Student: A helix of this Agrobacterium thioredoxin family protein brings a tryptophan to the site, alongside strands, loops and more helical surface. Our binder is a nanobody, numbered sequentially along its chain.

Target: MEGRRFAAWQSRFAIVDIAAEWCPFCKVIDDKILADPVIKKFLQKIALIKVDVTAMDASNLALLQHLKADGPPTVFVIDTATGHEVYGTRSVGNFDVPHLAGRLRALAA

Starting nanobody: QVQLQESGGGLVQAGGSLRLSCAASGNTLSTYSVGWYRQAPGKEREFVAGILVIRYTNYADSVKGRFTISRDNAKNTVYLQMNSLKPEDTAVYYCAVGRYVSRWRLEDMDYWGQGTQVTVSS

Predicted complex (target, then binder):
């Protein structure tokens, strides 16, 4: 039988990217890191979810408190079946392509 | 491509309850944030309730404490439980999904359902 489904890991994990327009490294993440060919290949199968806290209003602060995040930049991976953060995947502040790719590769292994 | 179909609308007396369903096909909802919106005649479409992929929920002030959003990824469905309904809740209710959703703006949503009518009589 040739029935095909979407790849299981495409629906299993998502990257959450907490960002703001006033955050300088958030622009590096968007323009350099997430745009890198190695990372873009992962993003064909892993969802990217942006959490925009530019306004830092009461709603943004409540969401940051719920996520236990101090602010941008913060990136982590969730298991989409549960909505819970995958242990050991949170990056706060600066990181690079090899760092992120290593984490994403470990999920696919 | 996600197709969304709302159901569960109808006529109900004030103080009553309804449960709306949003069933998805064509792709899984597990990587989408899902929102409920409503539009009364002559008014702009407005946000009602939403649930992020991270399971964080948000509600419009006018429905807090009365409406509850939930998701069942195994059934590929999102629900809106509406209690203590008021005549001002009368509207067409739409579900919508998006992957970049920060403020539940209409332009952030990628796919929309057809809508289901809810009418609350006094």
């Amino acid at each position: 039988m040739e029935g095909r489904r979407f790849a299981a890991w495409q629906s299993r994990f998502a990257i959450v990217d907490i960002a703001a327009e006033w955050c300088p490294f958030c622009k590096v993440i968007d323009d350099k890191i997430l745009a890198d060919p190695v990372i873009k290949k992962f993003l064909q199968k892993i969802a990217l979810i942006k959490v925009d806290v530019t306004a830092m209003d009461a709603s943004n602060l409540a969401l940051l408190q719920h996520l236990k995040a101090d602010g941008p930049p913060t990136v982590f991976v969730i298991d989409t079946a549960t909505g819970h953060e995958v242990y050991g995947t949170r990056s706060v502040g600066n990181f690079d392509v090899p760092h992120l790719a290593g984490r994403l590769r470990a999920l696919a292994a | 491509q996600v197709q969304l179909q709302e159901s569960g609308g109808g006529l109900v007396q004030a103080g009553g309850s309804l449960r709306l369903s949003c069933a998805a096909s064509g792709n899984t909802l597990s990587t989408y944030s899902v929102g409920w919106y409503r539009q009364a005649p002559g008014k702009e479409r407005e946000f009602v309730a939403g649930i992020l992929v991270i399971r964080y929920t948000n509600y419009a002030d006018s429905v807090k404490g009365r409406f509850t959003i939930s998701r069942d990824n195994a059934k590929n469905t999102v629900y809106l439980q509406m209690n203590s309904l008021k005549p001002e809740d009368t509207a067409v209710y739409y579900c919508a999904v998006g992957r970049y959703v920060s403020r539940w703006r209409l332009e952030d949503m990628d796919y929309w359902g057809q809508g289901t009518q809810v009418t609350v009589s006094s």

Tutor: All the structures and binding outcomes here are computed predictions, not measurements. We compare each variant with the template, the best design so far.

Student: The nanobody's L52, in CDR2, only grazes target L63. Should L52->F go into the affinity-maturation round?

Tutor: No, it is predicted to undermine binding. No reliable pose emerges, perhaps because the ring needs more room than leucine.

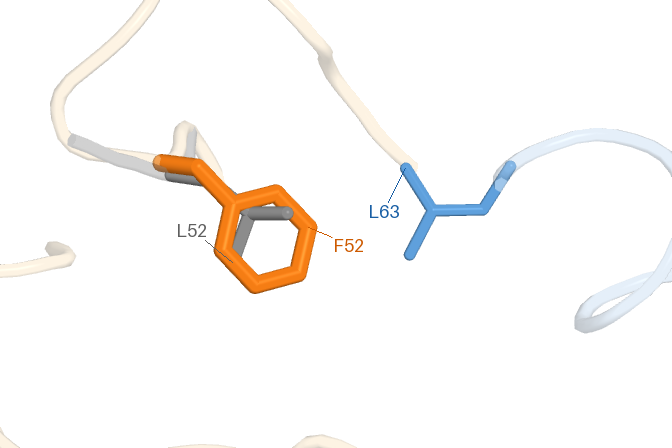
L52->F laid onto the template's pose near L63, with the old side chain gray, the new one orange and target residues blue. Here and below, any dashes link polar atoms that lie close in one sampled model; the discussion ignores those that don't recur across predictions.

Student: Y56, also in CDR2, rests against the target's helical L63 and H66. Is Y56->E predicted to be the better binder?

Tutor: No, worse, and its placement is uncertain. Charged glutamate probably makes a poor substitute for a ring lying against leucine and histidine.

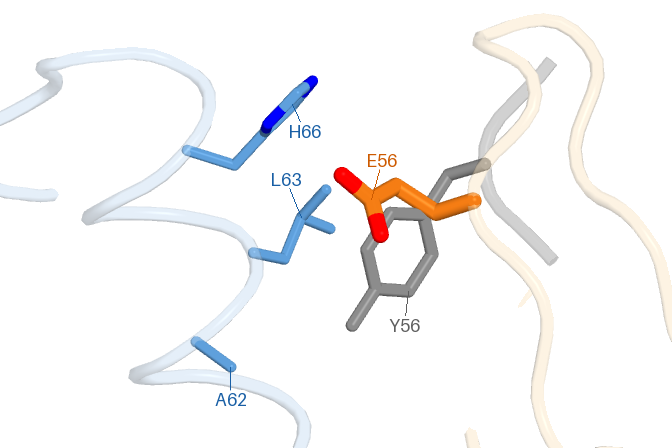
Y56->E beside target A62, L63 and H66.

Student: N58 in CDR2 brushes target S59, while L106 in CDR3 has no lasting contact. What happens with N58->T + L106->P?

Tutor: Predicted binding improves greatly, making this the template. Neither new residue holds the target, but the nanobody's Y100 gains packing and a hydrogen bond with target D52, and its I54 moves from target I78 to F76. Its T31 and R99 lose some packing. The loops may settle differently, though neither mutation can be credited alone.

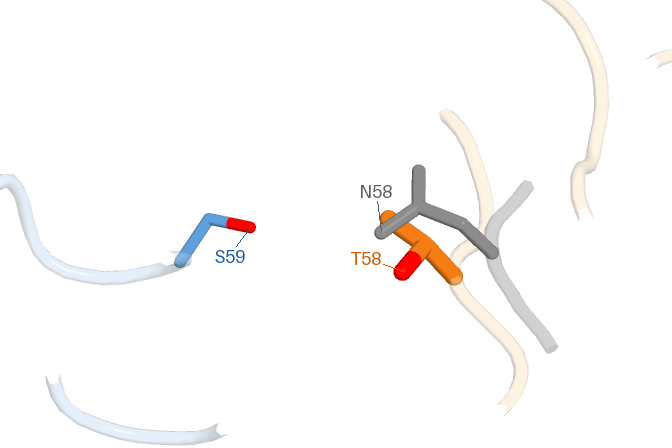
N58->T near target S59.

Student: R103 in CDR3 forms a salt bridge with target D57. Should R103->W go forward?

Tutor: No, it looks very damaging to predicted binding. Tryptophan merely skims target D52, the pose shifts, and the nanobody's V101 and N73 lose hydrogen bonds. Losing the charge pair is a likely cause.

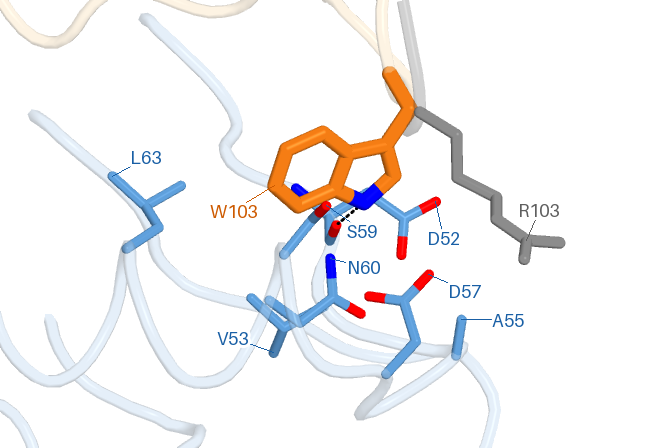
R103->W among target residues including D52, A55, D57 and N60.

Student: CDR3's S102 sits against target D52, and M109 has no stable contact. Does S102->N + M109->L bind better?

Tutor: No, it is predicted worse. N102 hydrogen-bonds to target N60 and the D52 backbone and reaches L63, while L109 stays uninvolved. However, the nanobody's R99 loses its backbone bond to target K50. Local gains may cost fit elsewhere, but we cannot separate the mutations.

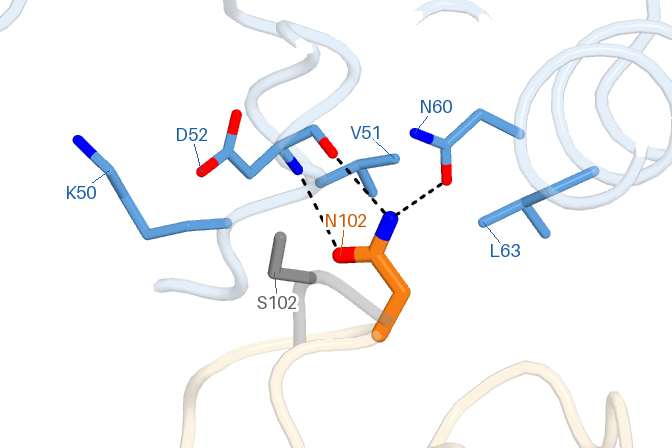
S102->N near target K50, D52, N60 and L63.

Student: V53 in CDR2 nestles against target I49 and I78. What does V53->Y do?

Tutor: Predicted binding gets much weaker, with no dependable pose. Those strand isoleucines offer a greasy surface that probably fits valine and crowds tyrosine.

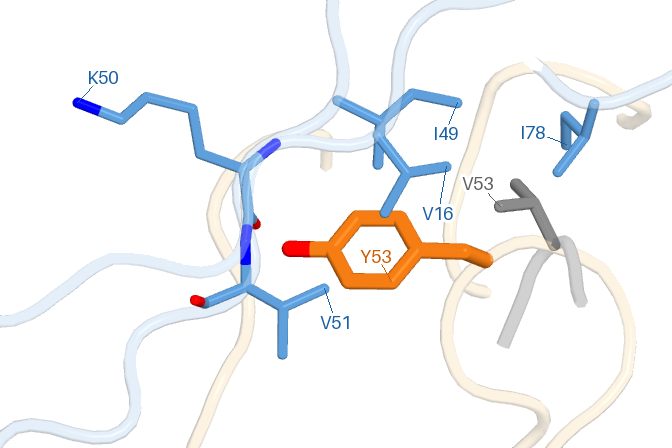
V53->Y laid onto the template's pose near target V16, I49 and I78.

Student: R99 in CDR3 hydrogen-bonds to target K50, backbone to backbone. Is R99->D one to take forward?

Tutor: No, it is expected to undermine binding severely, and the pose becomes uncertain. Aspartate has the same backbone atoms, so that contact alone doesn't explain it. Charge reversal might disturb the loop.

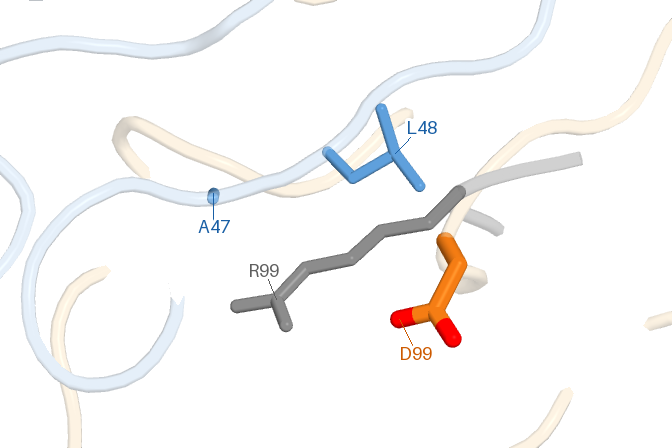
R99->D near target A47 and L48.

Student: T31 in CDR1 leans on target A47. Is T31->H the better binder?

Tutor: No, predicted worse. Histidine adds packing on target Q10 and S11 and bonds to the S11 backbone, but the pose shifts and the nanobody's S30 and N73 lose hold of target T80. The larger residue seems to push the binder out of position.

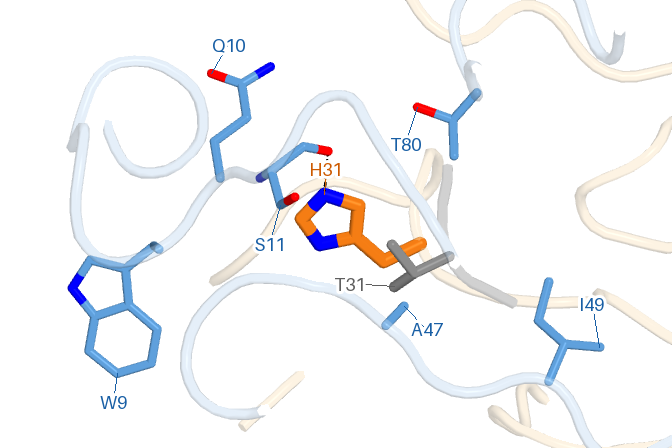
T31->H near target Q10, S11, A47 and T80.

Student: T28, also in CDR1, just reaches that target tryptophan, W9. What happens with T28->Y?

Tutor: Binding improves in the prediction, and this becomes the template. Tyrosine lies against target W9 and Q10. Its ring probably covers helix surface that threonine is too short to use.

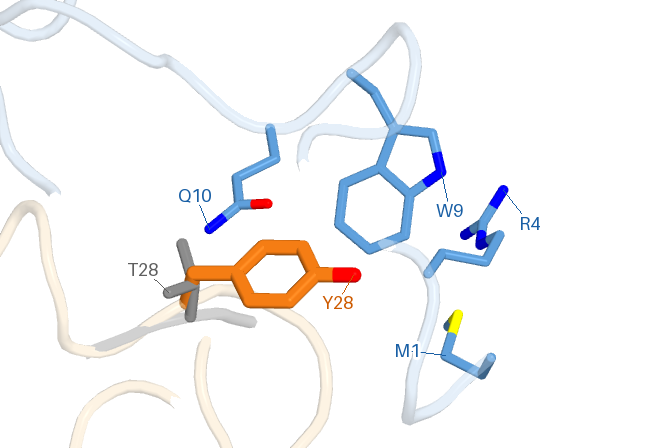
T28->Y beside target W9 and Q10.

Student: Back to Y56, against target L63 and H66. Should Y56->M enter the round?

Tutor: No, predicted binding suffers badly, and no convincing pose appears. Methionine is hydrophobic but flexible, so greasiness alone seems insufficient.

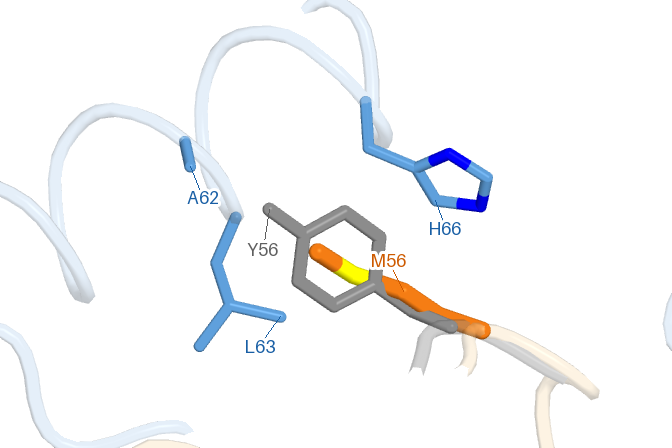
Y56->M beside target A62, L63 and H66.

Student: V53 contacts target I49 and I78, and R99 bonds to the K50 backbone. Is V53->Y + R99->I better?

Tutor: No, predicted far worse, without a trustworthy pose. V53->Y does comparable harm alone on the previous template, so this says little about isoleucine at 99.

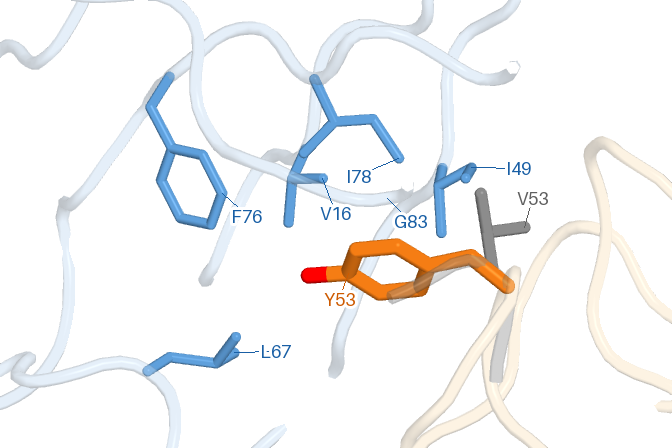
V53->Y among target V16, I49, L67, F76 and I78.

Student: What if we replace R103, the partner of target D57, through R103->I?

Tutor: Modelled binding gets much weaker, and the nanobody has no clear placement. Like tryptophan, isoleucine cannot pair with the aspartate, which suggests the positive charge matters.

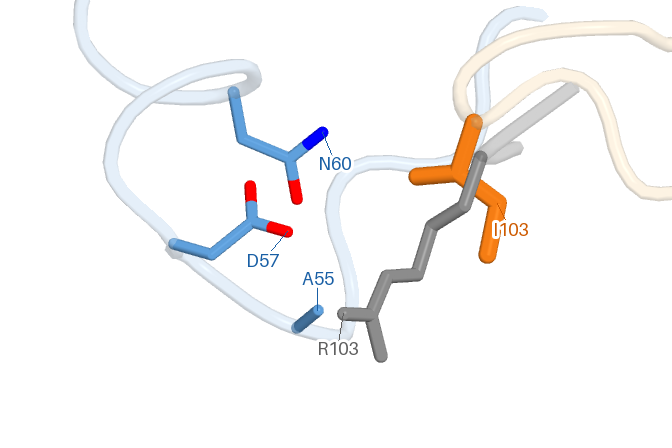
R103->I laid onto the template's pose near target A55, D57 and N60.

Student: T57 in CDR2 makes no persistent target contact. Should T57->P go forward?

Tutor: Yes, it is predicted to boost binding greatly, and it joins the template. Proline makes no lasting contact either, but the nanobody's L52 now meets target V51. Proline restricts the backbone and may hold CDR2 in a shape that fits.

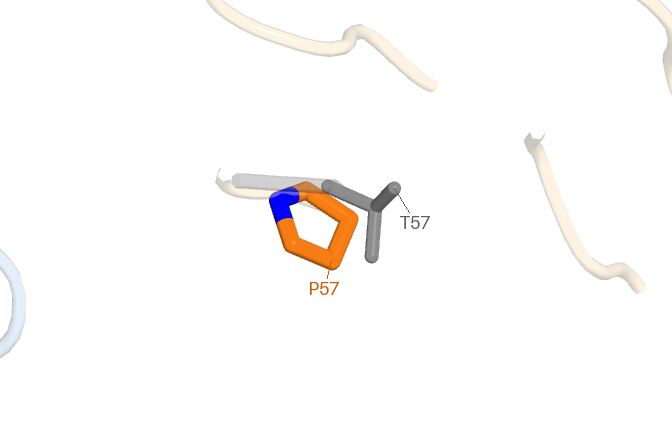
T57->P, with no target residue close enough to draw.

Student: Y56 now hydrogen-bonds to the target's L63 backbone, besides resting on L63 and H66. Is Y56->F better?

Tutor: No, predicted comparable, so the template keeps tyrosine. Phenylalanine covers target A62, L63 and H66, while the nanobody's T58 and S102 gain hydrogen bonds to target S59 and D52, respectively. The ring appears to matter more than the hydroxyl.

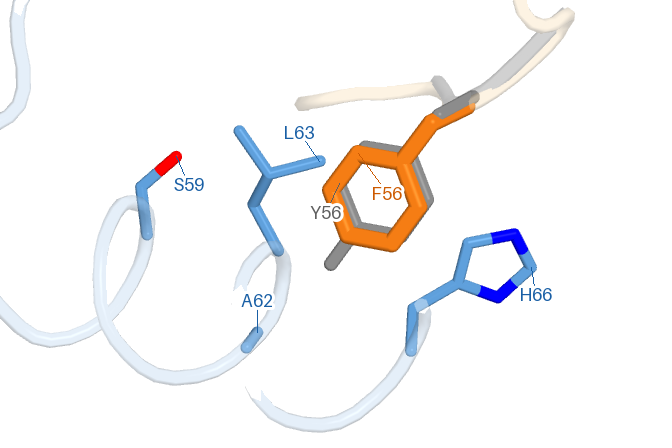
Y56->F beside target S59, A62, L63 and H66.

Student: L52 touches target V51 and L63, and S102 touches D52. What happens with L52->I + S102->P?

Tutor: Predicted binding drops sharply, leaving the pose unresolved. Isoleucine branches nearer the backbone, and proline could distort CDR3 beside the target strand. Either or both could be responsible.

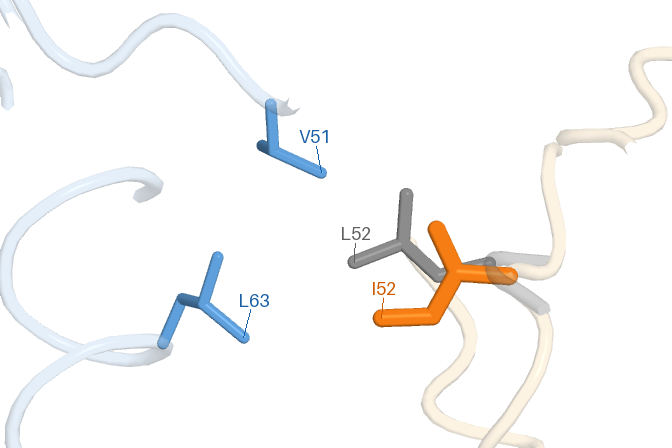
L52->I laid onto the template's pose near target V51 and L63.

Student: Y56 still has its packing on target L63 and H66 and its bond to the L63 backbone. Should Y56->S go into the round?

Tutor: No, it is expected to weaken binding greatly, with no credible pose. Serine keeps a hydroxyl but is probably too short to reach the helix.

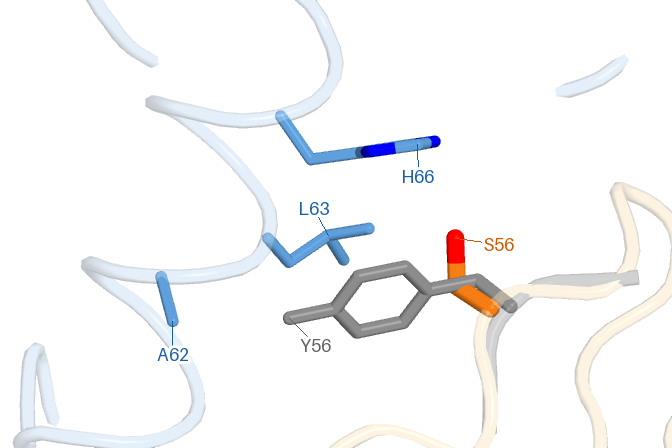
Y56->S beside target A62, L63 and H66.

Student: In CDR3, V101 pairs its backbone with target K50 and D52, while R103 lies on A55 and bridges to D57. Is V101->S + R103->A better?

Tutor: No, predicted far worse. S101 keeps the backbone bonds, but A103 has no firm contact, and the nanobody's L52 leaves target V51. The missing salt bridge is a plausible cause, though serine may contribute.

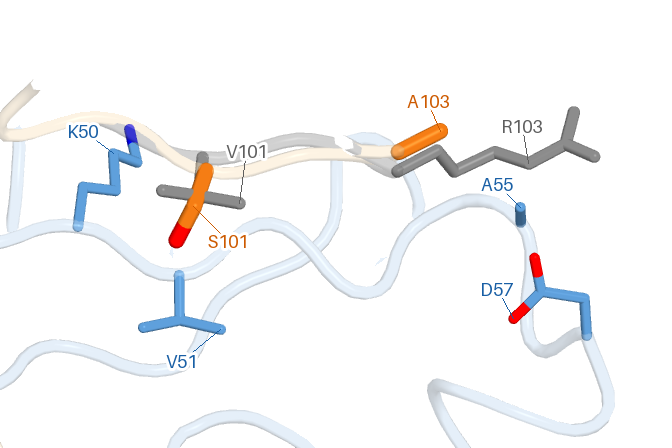
V101->S + R103->A near target K50, V51, A55 and D57.

Student: What happens if Y56, lying along target L63 and H66, undergoes Y56->L?

Tutor: Computed binding gets much weaker, and the pose is again in doubt. Of the replacements tried, only phenylalanine holds up, suggesting that this helix wants a flat aromatic face.

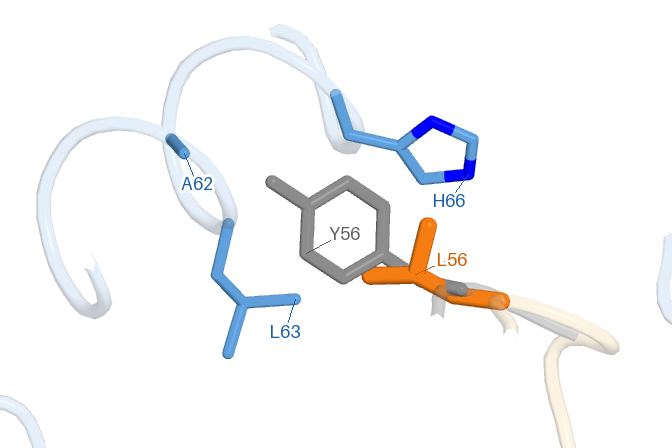
Y56->L beside target A62, L63 and H66.

Student: V101 makes those backbone bonds with target K50 and D52. Should V101->S go forward on its own?

Tutor: No, predicted binding falls steeply. Serine keeps the bond to K50 but loses the one to D52. The nanobody's R103 also loses target A55 and D57, and its L52 loses V51. Valine favors an extended backbone and may keep CDR3 aligned. So the earlier pair's decline cannot be pinned on R103->A alone.

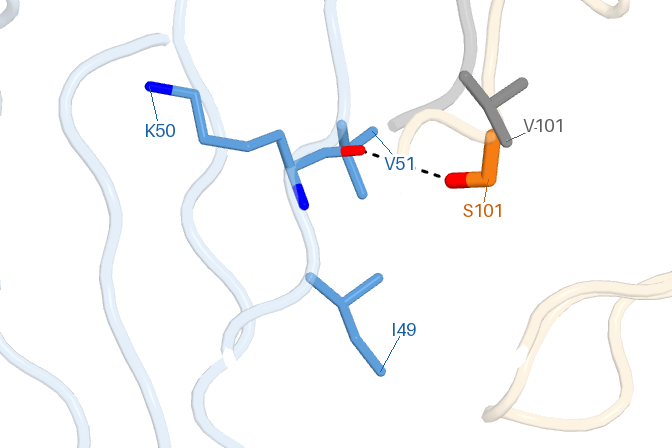
V101->S near target I49, K50 and V51.

Student: Which design comes out best overall?

Tutor: The one carrying T28->Y + T57->P + N58->T + L106->P. It is predicted to bind far better than the start, with a confidently modelled interface.

Final nanobody: QVQLQESGGGLVQAGGSLRLSCAASGNYLSTYSVGWYRQAPGKEREFVAGILVIRYPTYADSVKGRFTISRDNAKNTVYLQMNSLKPEDTAVYYCAVGRYVSRWRPEDMDYWGQGTQVTVSS

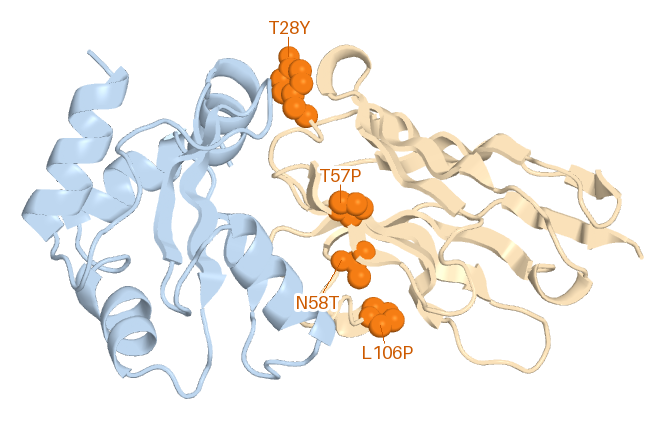
The final complex, with the target pale blue, the nanobody pale orange and side chains that differ from the start as orange spheres.

Student: So what does this target want from a binder?

Tutor: The predictions favor a hydrophobic CDR2: leucine at 52 against target V51 and L63, compact valine at 53 against I49 and I78, and an aromatic ring at 56 against L63 and H66. The nanobody's I54 also contacts target L67 and F76, though no variant tests it.

In CDR3, they favor backbone pairing from R99 and V101 to target K50 and D52, with Y100 alongside and arginine at 103 for target D57. In CDR1, they favor tyrosine at 28 beside target W9 and threonine over histidine at 31. Proline at 57 and the pairing of T58 with P106 seem to help indirectly.

They argue against bulky rings at 52 or 53, nonaromatic residues at 56, aspartate at 99, serine at 101 and uncharged residues at 103. Extra contacts are no guarantee of better predicted binding when the rest of the interface slips.